Mutations in a minibinder directed at a universal stress protein

The target is a universal stress protein, or possibly one domain of it. The site is a surface formed by helices, a strand and neighbouring loops, with aromatic, aliphatic and charged side chains. All structures and outcomes here are computed predictions, and none comes from an experiment.

Target sequence: MVEKRVVVGIDGAGDSESAIRWGAVEAAAHGVGLHLVHAFVWAEFRVPTGPSDAAPGLRAAADKIVADALDLARTFEPRVAVTADRVDGFSSPVLLAESRNAELIVIGSRDAGRALGLLVGSTGLELAAHAHCPVVAVRPAEDAVIGNRVVIGYDGSPAADAAVDFGLQYADRHGLVARIVTVRSEDEDEVASPLQTRPGTQAAEVVQVSGHPAELLLEWSADAQLLVVGSRGRGGFAGLLLGSVSQTVLHQAPCPVAVIPTSALDSHPTR

Starting binder, 72 residues: SFPMLEGLSEEEQQEILELFGQILQALEEGNVEEAKRLRAQLKAKLPHLEGRPREVVRHLVNLFRVMIEEQQ

Predicted complex (target, then binder):
Amino acid sequence: MVEKRVVVGIDGAGDSESAIRWGAVEAAAHGVGLHLVHAFVWAEFRVPTGPSDAAPGLRAAADKIVADALDLARTFEPRVAVTADRVDGFSSPVLLAESRNAELIVIGSRDAGRALGLLVGSTGLELAAHAHCPVVAVRPAEDAVIGNRVVIGYDGSPAADAAVDFGLQYADRHGLVARIVTVRSEDEDEVASPLQTRPGTQAAEVVQVSGHPAELLLEWSADAQLLVVGSRGRGGFAGLLLGSVSQTVLHQAPCPVAVIPTSALDSHPTR
Amino acid sequence: SFPMLEGLSEEEQQEILELFGQILQALEEGNVEEAKRLRAQLKAKLPHLEGRPREVVRHLVNLFRVMIEEQQ
């Protein structure tokens, strides 16, 4: 049995602070270790620099990013076991490899581009589409929304079932109110709700709405501490790795977003 | 050409490469204010970049920030 850790992708700016804090708190709540990963691409970049070699300076800067992140994590949660690595490669492949043995992965939003107001960039979207564990995107602290709810998007898909289980457990661990928003994206009759018979949902606030799913989830997440969605919806099985709702909320949500793959809960063996 | 900057025109790649070399030269010379100025120019390209080129430039901007801070 391999003990899983919360993994945080770090890029060395103060922007990583929110991701490191969120990851450290969650590792403490799960009773697991915290692992910080900096993807370093210098080996793929060669530049003529006159008589001195630029590679040692870039490597030293990357090593300092790792060291500072480790110190910061210990400040946030001194009792959580923290490790950190600099790994050669691009962020997506590095973090995807980590996802095979991670409890969850946390990433910051700074790479999304300030001009567009996006929560995540292309690295975050690729990770959410392909990761083997939950992926959580967080905003910088100055953009944080304070609330007492976990909002969970539900459309009856297998990924949405996993999102409900994740969101209910998160709400329980953190003493929050779970709100399950059942969203119909089509002009169909009301859903006969398998959710009403699902164990653990009796304490949650369940809301049925119709309309544009992403817009409704964004509205309901305005006071949420976390928005939880599945990686795919009902209509996108084999041909679509990341659903349009998940892409939209990853770009635009006012709070942290957790994207849950179908297989996330299978990693907790009871034996 | 640089595979990490694939998707950009040769002119765009050259501009990024020149900024990279100029920042390194400024740091080698201890010219912190010039390094800051040049880094700001590199950072200003980020809103116009996507995909791998954006990731590369963003990482360089962050690495150069650390290198500049270490000289102060």

The starting binder meets the target mainly through helix 3, which runs from target Phe90 and Ser91, past the Asp11 loop, to a nonpolar patch around target Phe40 and Leu58. The binder's N-terminal loop and helix 1 add further contacts. Each trial mutates the baseline, meaning the best design so far, and is compared with it.

Trial 1. Arg52→Tyr, in helix 3, leaves predicted affinity about the same. Both side chains pack against target Phe90, so the aromatic ring appears to offer no more here than the long arm of arginine. Arg52 stays.

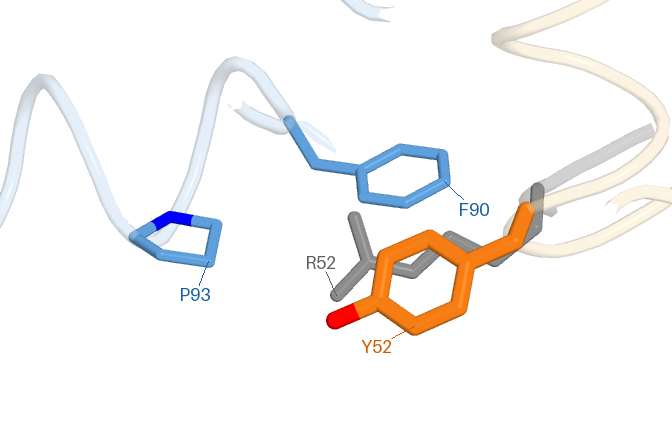
Binder Arg52→Tyr beside target Phe90 and Pro93, with the old side chain gray, the new one orange and target residues blue. Throughout, dashed lines are the polar contacts of just the one model drawn; only those that persist from model to model count as bonds in the text.

Trial 2. Glu70→Ser, near the end of helix 3, is predicted to be tolerated. Glutamate packs against target Lys64 and forms a salt bridge with it, whereas serine makes no persistent contact. The ion pair probably contributes little, as is common where water competes for charges at an interface edge. The baseline is unchanged.

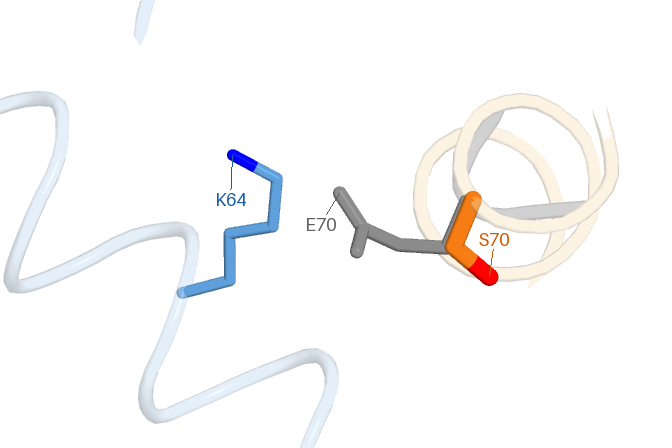
Binder Glu70→Ser with target Lys64.

Trial 3. Met4→Pro, in the N-terminal loop, comes out ahead in the prediction. Methionine lies against target Glu44 and Phe45, and proline keeps only the Phe45 contact, so added contact does not explain the gain. Proline restricts the backbone and may steady the loop while presenting a compact nonpolar ring to the phenylalanine. Pro4 enters the baseline.

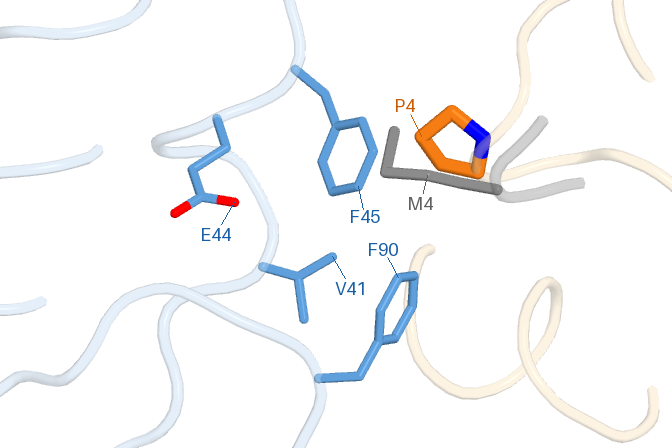
Binder Met4→Pro with target Val41, Glu44, Phe45 and Phe90.

Trial 4. Phe2→Val, in the same loop, has no appreciable effect on predicted affinity. In this baseline the phenylalanine rests on target Trp42, Phe45, Arg46 and Pro48, while valine only grazes target Glu44. Binder Phe20 also loses target Val47. That so much packing is dispensable suggests that the tip of the chain is loosely held. Phe2 is retained.

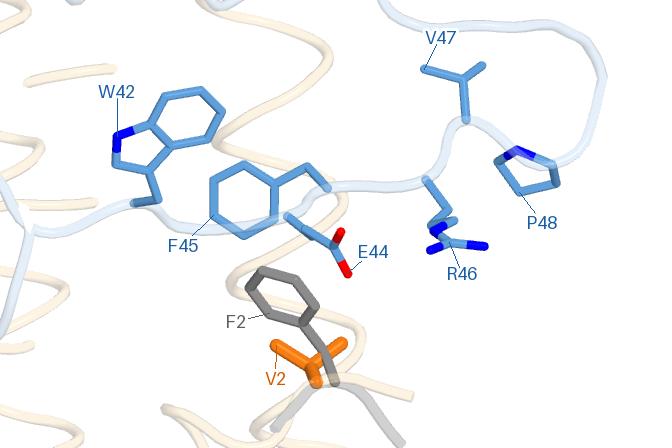
Binder Phe2→Val with target Trp42, Glu44, Phe45, Arg46 and Pro48.

Trial 5. Leu17→Met in helix 1, Asn31→Asp in a loop and Leu60→Met in helix 3 are together expected to enhance affinity. Leu60 packs on target Trp42, and the longer, more flexible methionine reaches target Leu58 as well. Position 17 gives up a faint contact with target Pro48 and Thr49, and position 31 has no lasting contact before or after. Elsewhere, binder Phe20 loses target Val47 and Leu58, and binder Arg54 comes near the like-charged target Arg110. Better nonpolar packing by Met60 is a plausible cause, but no mutation is tested alone. All three are carried forward.

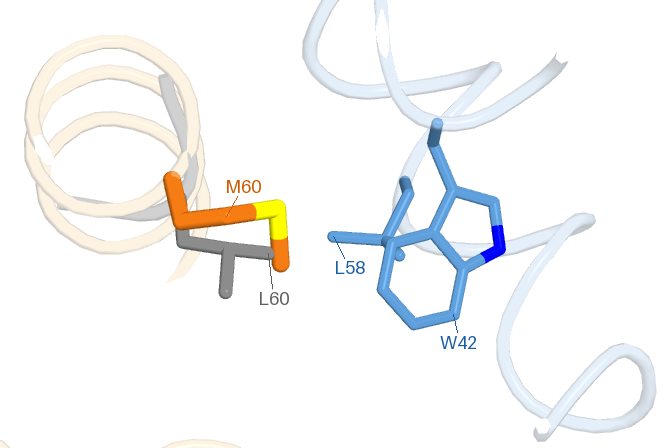
Binder Leu60→Met with target Trp42 and Leu58.

Trial 6. Leu24→His, in helix 1, is neutral in the prediction. Either residue packs against target Ala54, a small contact that seems not to require an aliphatic partner. Binder His59 gains a hydrogen bond to the backbone of target Trp42, and binder Arg54 is no longer close to target Arg110, without a net predicted benefit. Leu24 stays.

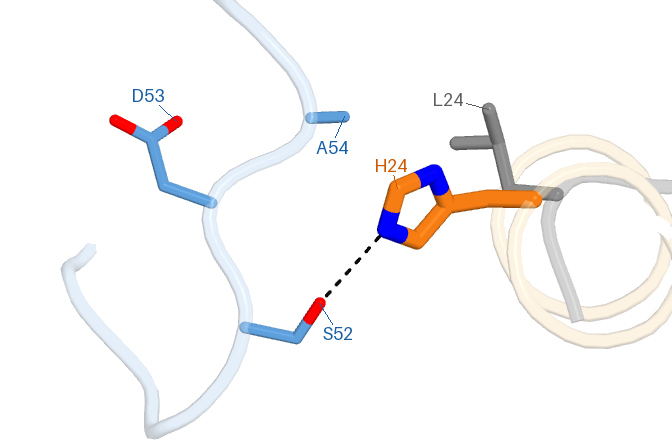
Binder Leu24→His with target Ser52, Asp53 and Ala54.

Trial 7. Glu55→Asp and Leu63→Phe, both in helix 3, are predicted to be severely damaging. In the baseline, Glu55 packs on target Val41 and Phe90 and hydrogen-bonds to target Ser91, including its backbone. Leu63 sits among target Phe40, Leu58, Ala61 and Ala62. The mutant cannot be placed reliably on the target, so its contacts are unknown. Aspartate may be too short to reach the serine, and phenylalanine too bulky for the leucine's pocket. Neither is kept.

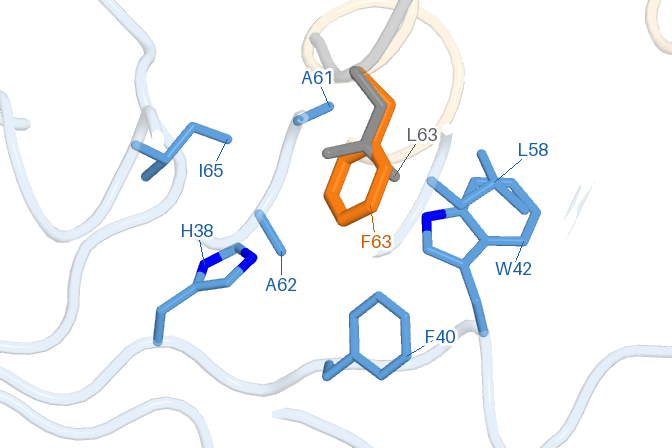
Binder Leu63→Phe with target Phe40, Leu58, Ala61, Ala62 and Ile65.

Trial 8. With Glu55→Gln, Leu63→Phe and Arg65→Lys, all in helix 3, predicted affinity is far lower. Again no dependable bound arrangement emerges. Glutamine preserves the length of Glu55 but removes its charge and turns one acceptor into a donor. Lysine keeps the charge of Arg65 but lacks its guanidinium group, a likely source of the hydrogen bond to the backbone of target Gly12. Phe63 is shared with trial 7, which makes crowding a reasonable suspicion, but both trials also alter Glu55. The baseline stands.

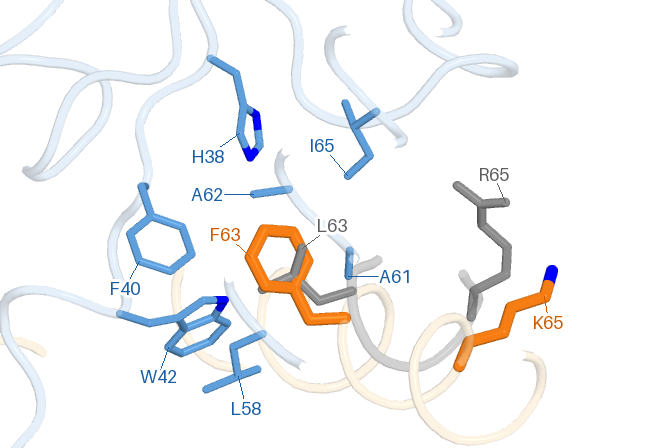
Binder Leu63→Phe and Arg65→Lys, with target residues including Phe40, Leu58, Ala61 and Ile65.

Trial 9. Gly21→Ala, in helix 1, makes no clear difference to predicted affinity. Neither residue holds a contact with the target. Alanine generally favors a helix more than glycine does, but neither this nor new packing of binder Phe2 on target Val47 and binder Arg58 on target Asp11 yields a gain. Gly21 remains.

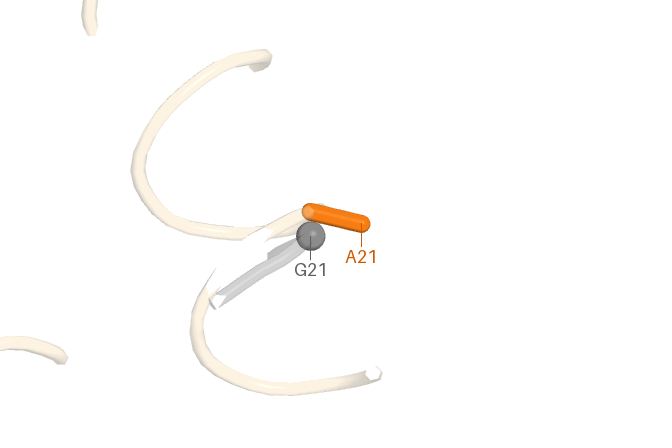
Binder Gly21→Ala, with no target residue near enough to be drawn.

Trial 10. Arg54→Ile and Glu55→Phe, adjacent in helix 3, come out behind in the prediction. Arg54, although close to target Arg110, hydrogen-bonds to the backbone of target Asp111 and packs on target Ala112; isoleucine makes no stable contact. Phe55 packs on target Val41, Phe90 and Ser91 but cannot reproduce the glutamate's hydrogen bonds. Binder Met60 gains target Phe45. Nonpolar packing seems a poor substitute for the lost polar contacts, though the two mutations cannot be separated. Both are dropped.

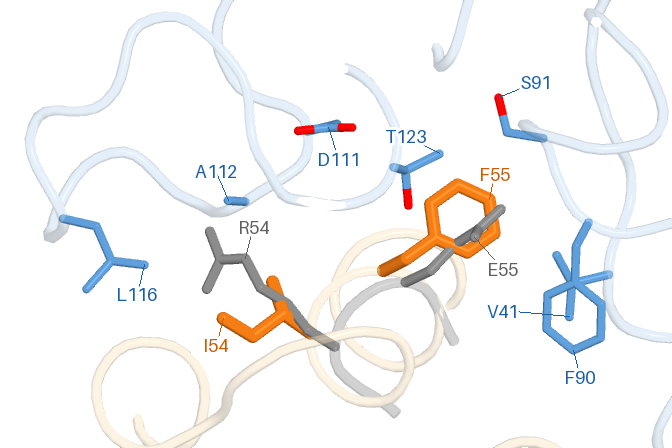
Binder Arg54→Ile and Glu55→Phe with target Val41, Phe90, Ser91, Asp111 and Ala112.

Trial 11. Gly51→Phe, in the loop before helix 3, combined with Arg54→Leu is expected to reduce affinity sharply. Gly51 only brushes target Ser122 in the baseline, and the mutant has no trustworthy placement from which to read contacts. A large ring may not fit at position 51, or the loop may need the backbone freedom of glycine. The change at position 54 may also contribute. The baseline is retained.

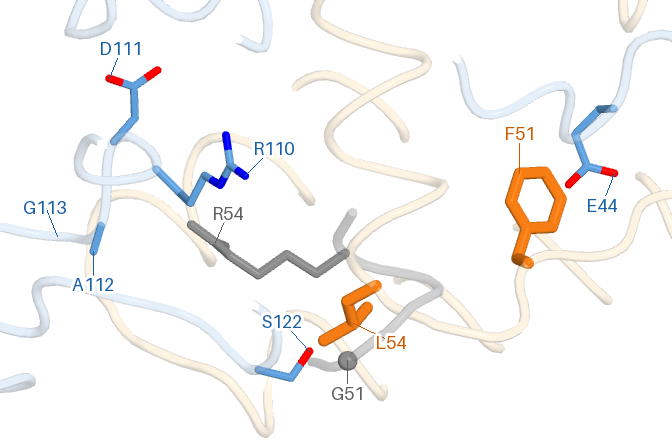
Binder Gly51→Phe and Arg54→Leu with target Arg110, Asp111, Ala112 and Ser122.

Trial 12. Arg52→Phe, Glu55→Ile and Arg58→Asn, all in helix 3, come out far behind in the prediction. Phe52 preserves the packing on target Phe90, as tyrosine does in trial 1. Ile55 loses target Val41, Phe90 and Ser91 and merely skims target Ser122. Arg58 forms a salt bridge with target Asp11 and lies against the like-charged target Arg110, whereas the shorter, neutral asparagine scarcely reaches Asp11. The losses at positions 55 and 58 are the likelier causes. None of the three is adopted.

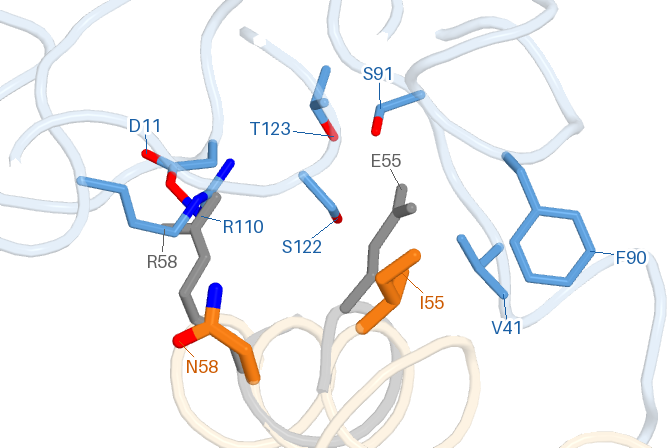
Binder Glu55→Ile and Arg58→Asn with target Asp11, Val41, Phe90, Ser91 and Arg110.

Trial 13. Phe2→Val in the N-terminal loop and Arg65→Glu in helix 3 are predicted to be tolerated together. Phe2 has no persistent contact in this baseline, while valine packs on target Phe45. Glu65 loses the arginine's hydrogen bond to the backbone of target Gly12. Unless the effects cancel, that bond is dispensable, which also makes Lys65 a less likely explanation for trial 8. The baseline does not change.

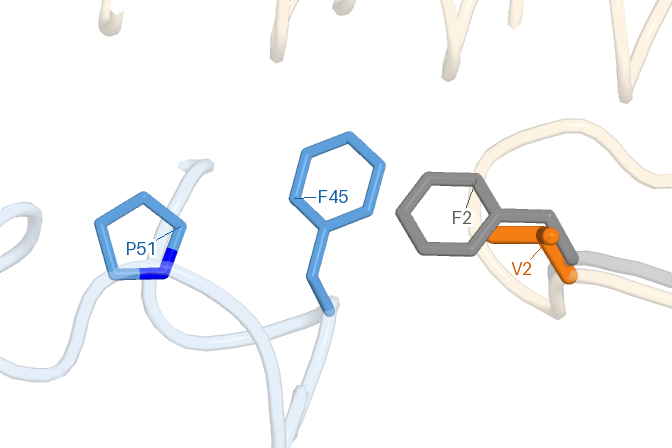
Binder Phe2→Val with target Phe45 and Pro51.

Trial 14. Pro4→Tyr, in the N-terminal loop, is expected to reduce affinity. Tyrosine leaves target Phe45, packs on target Val41, Glu44 and Phe90, and hydrogen-bonds to Glu44. Binder Met60 gains Phe45, and binder Arg54 is no longer near target Arg110. However, binder Glu55 loses its packing on Val41, and binder His59 its hydrogen bond to the Val41 backbone. The large ring may make its contacts at the expense of helix 3, while also giving up proline's rigidity. Pro4 stays.

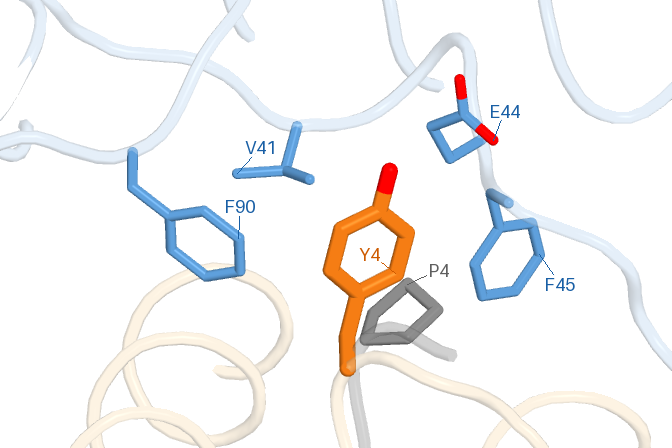
Binder Pro4→Tyr with target Val41, Glu44, Phe45 and Phe90.

Trial 15. With Phe2→Tyr in the N-terminal loop and Arg54→Tyr in helix 3, predicted affinity is higher. Tyr2 packs on target Phe45, where Phe2 has no steady partner. Tyr54 gives up the arginine's contacts with target Asp111 and Ala112 and packs on target Arg110, replacing a like-charge approach with a ring that suits a cationic neighbour. Binder His59 gains a hydrogen bond to the backbone of target Trp42. Charge relief alone is an unlikely explanation, since the variants with Ile54 or Leu54 also remove the charge, albeit alongside other mutations. Neither tyrosine can be credited separately, and both enter the baseline.

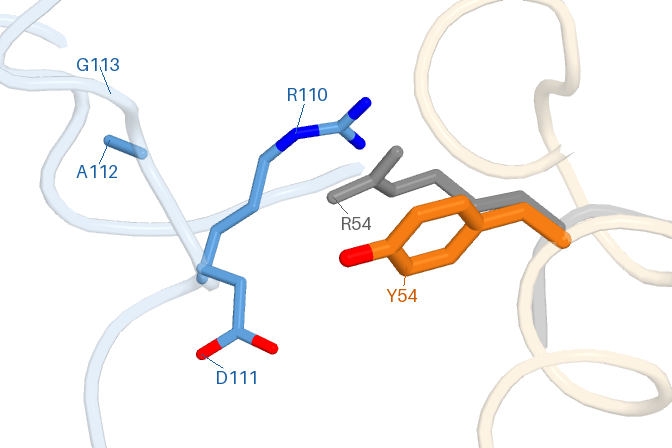
Binder Arg54→Tyr with target Arg110, Asp111, Ala112 and Gly113.

Trial 16. Asn62→Ser, in helix 3, leaves predicted affinity essentially unchanged. Both residues hydrogen-bond to the backbone of target Asp11, so either small polar side chain appears adequate. A new hydrogen bond from the backbone of binder Leu49 to target Arg110 brings no evident benefit. Asn62 is retained.

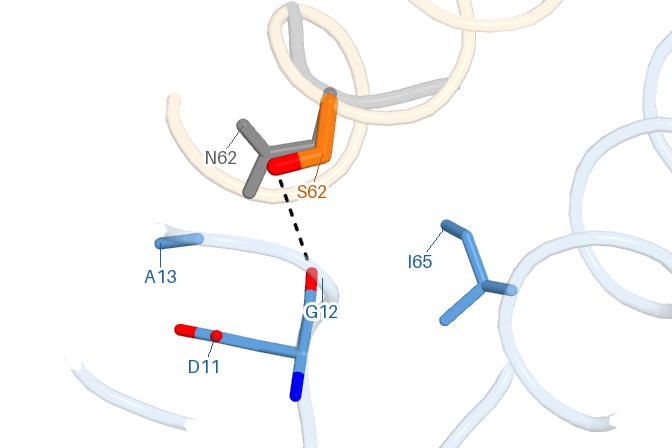
Binder Asn62→Ser with target Asp11, Gly12, Ala13 and Ile65.

The best design is that of trial 15, carrying Phe2→Tyr, Met4→Pro, Leu17→Met, Asn31→Asp, Arg54→Tyr and Leu60→Met. It comes out far ahead of the starting binder in the prediction, and its interface is modelled with confidence.

Final binder: SYPPLEGLSEEEQQEIMELFGQILQALEEGDVEEAKRLRAQLKAKLPHLEGRPYEVVRHMVNLFRVMIEEQQ

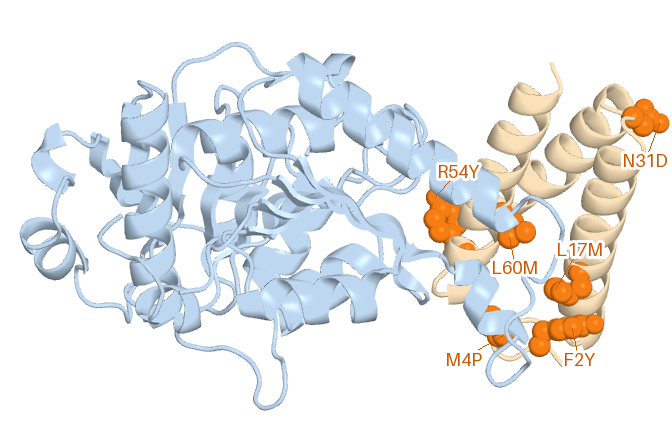
The final complex, with the target pale blue, the binder pale orange and side chains that differ from the start as orange spheres.

The predictions favor a binder anchored by helix 3. Its polar contacts come from Glu55 bonding to target Ser91 and Thr123, Arg58 pairing with target Asp11, His59 bonding to the backbone of target Val41 and Trp42, and a small polar residue at position 62. Its nonpolar contacts include Leu63 in the pocket by target Phe40 and Met60 across target Trp42 and Leu58. Binder Tyr2, Pro4, Leu5, Met17, Phe20 and Val56 gather around target Phe45, and Tyr54 meets target Arg110. Binder positions 21, 24, 52, 65 and 70 accept the replacements made without clear predicted cost. The predictions disfavor tyrosine in place of Pro4 and, on evidence from combined mutations only, replacing Glu55 or Arg58, aliphatic residues at position 54, and phenylalanine at position 51 or 63.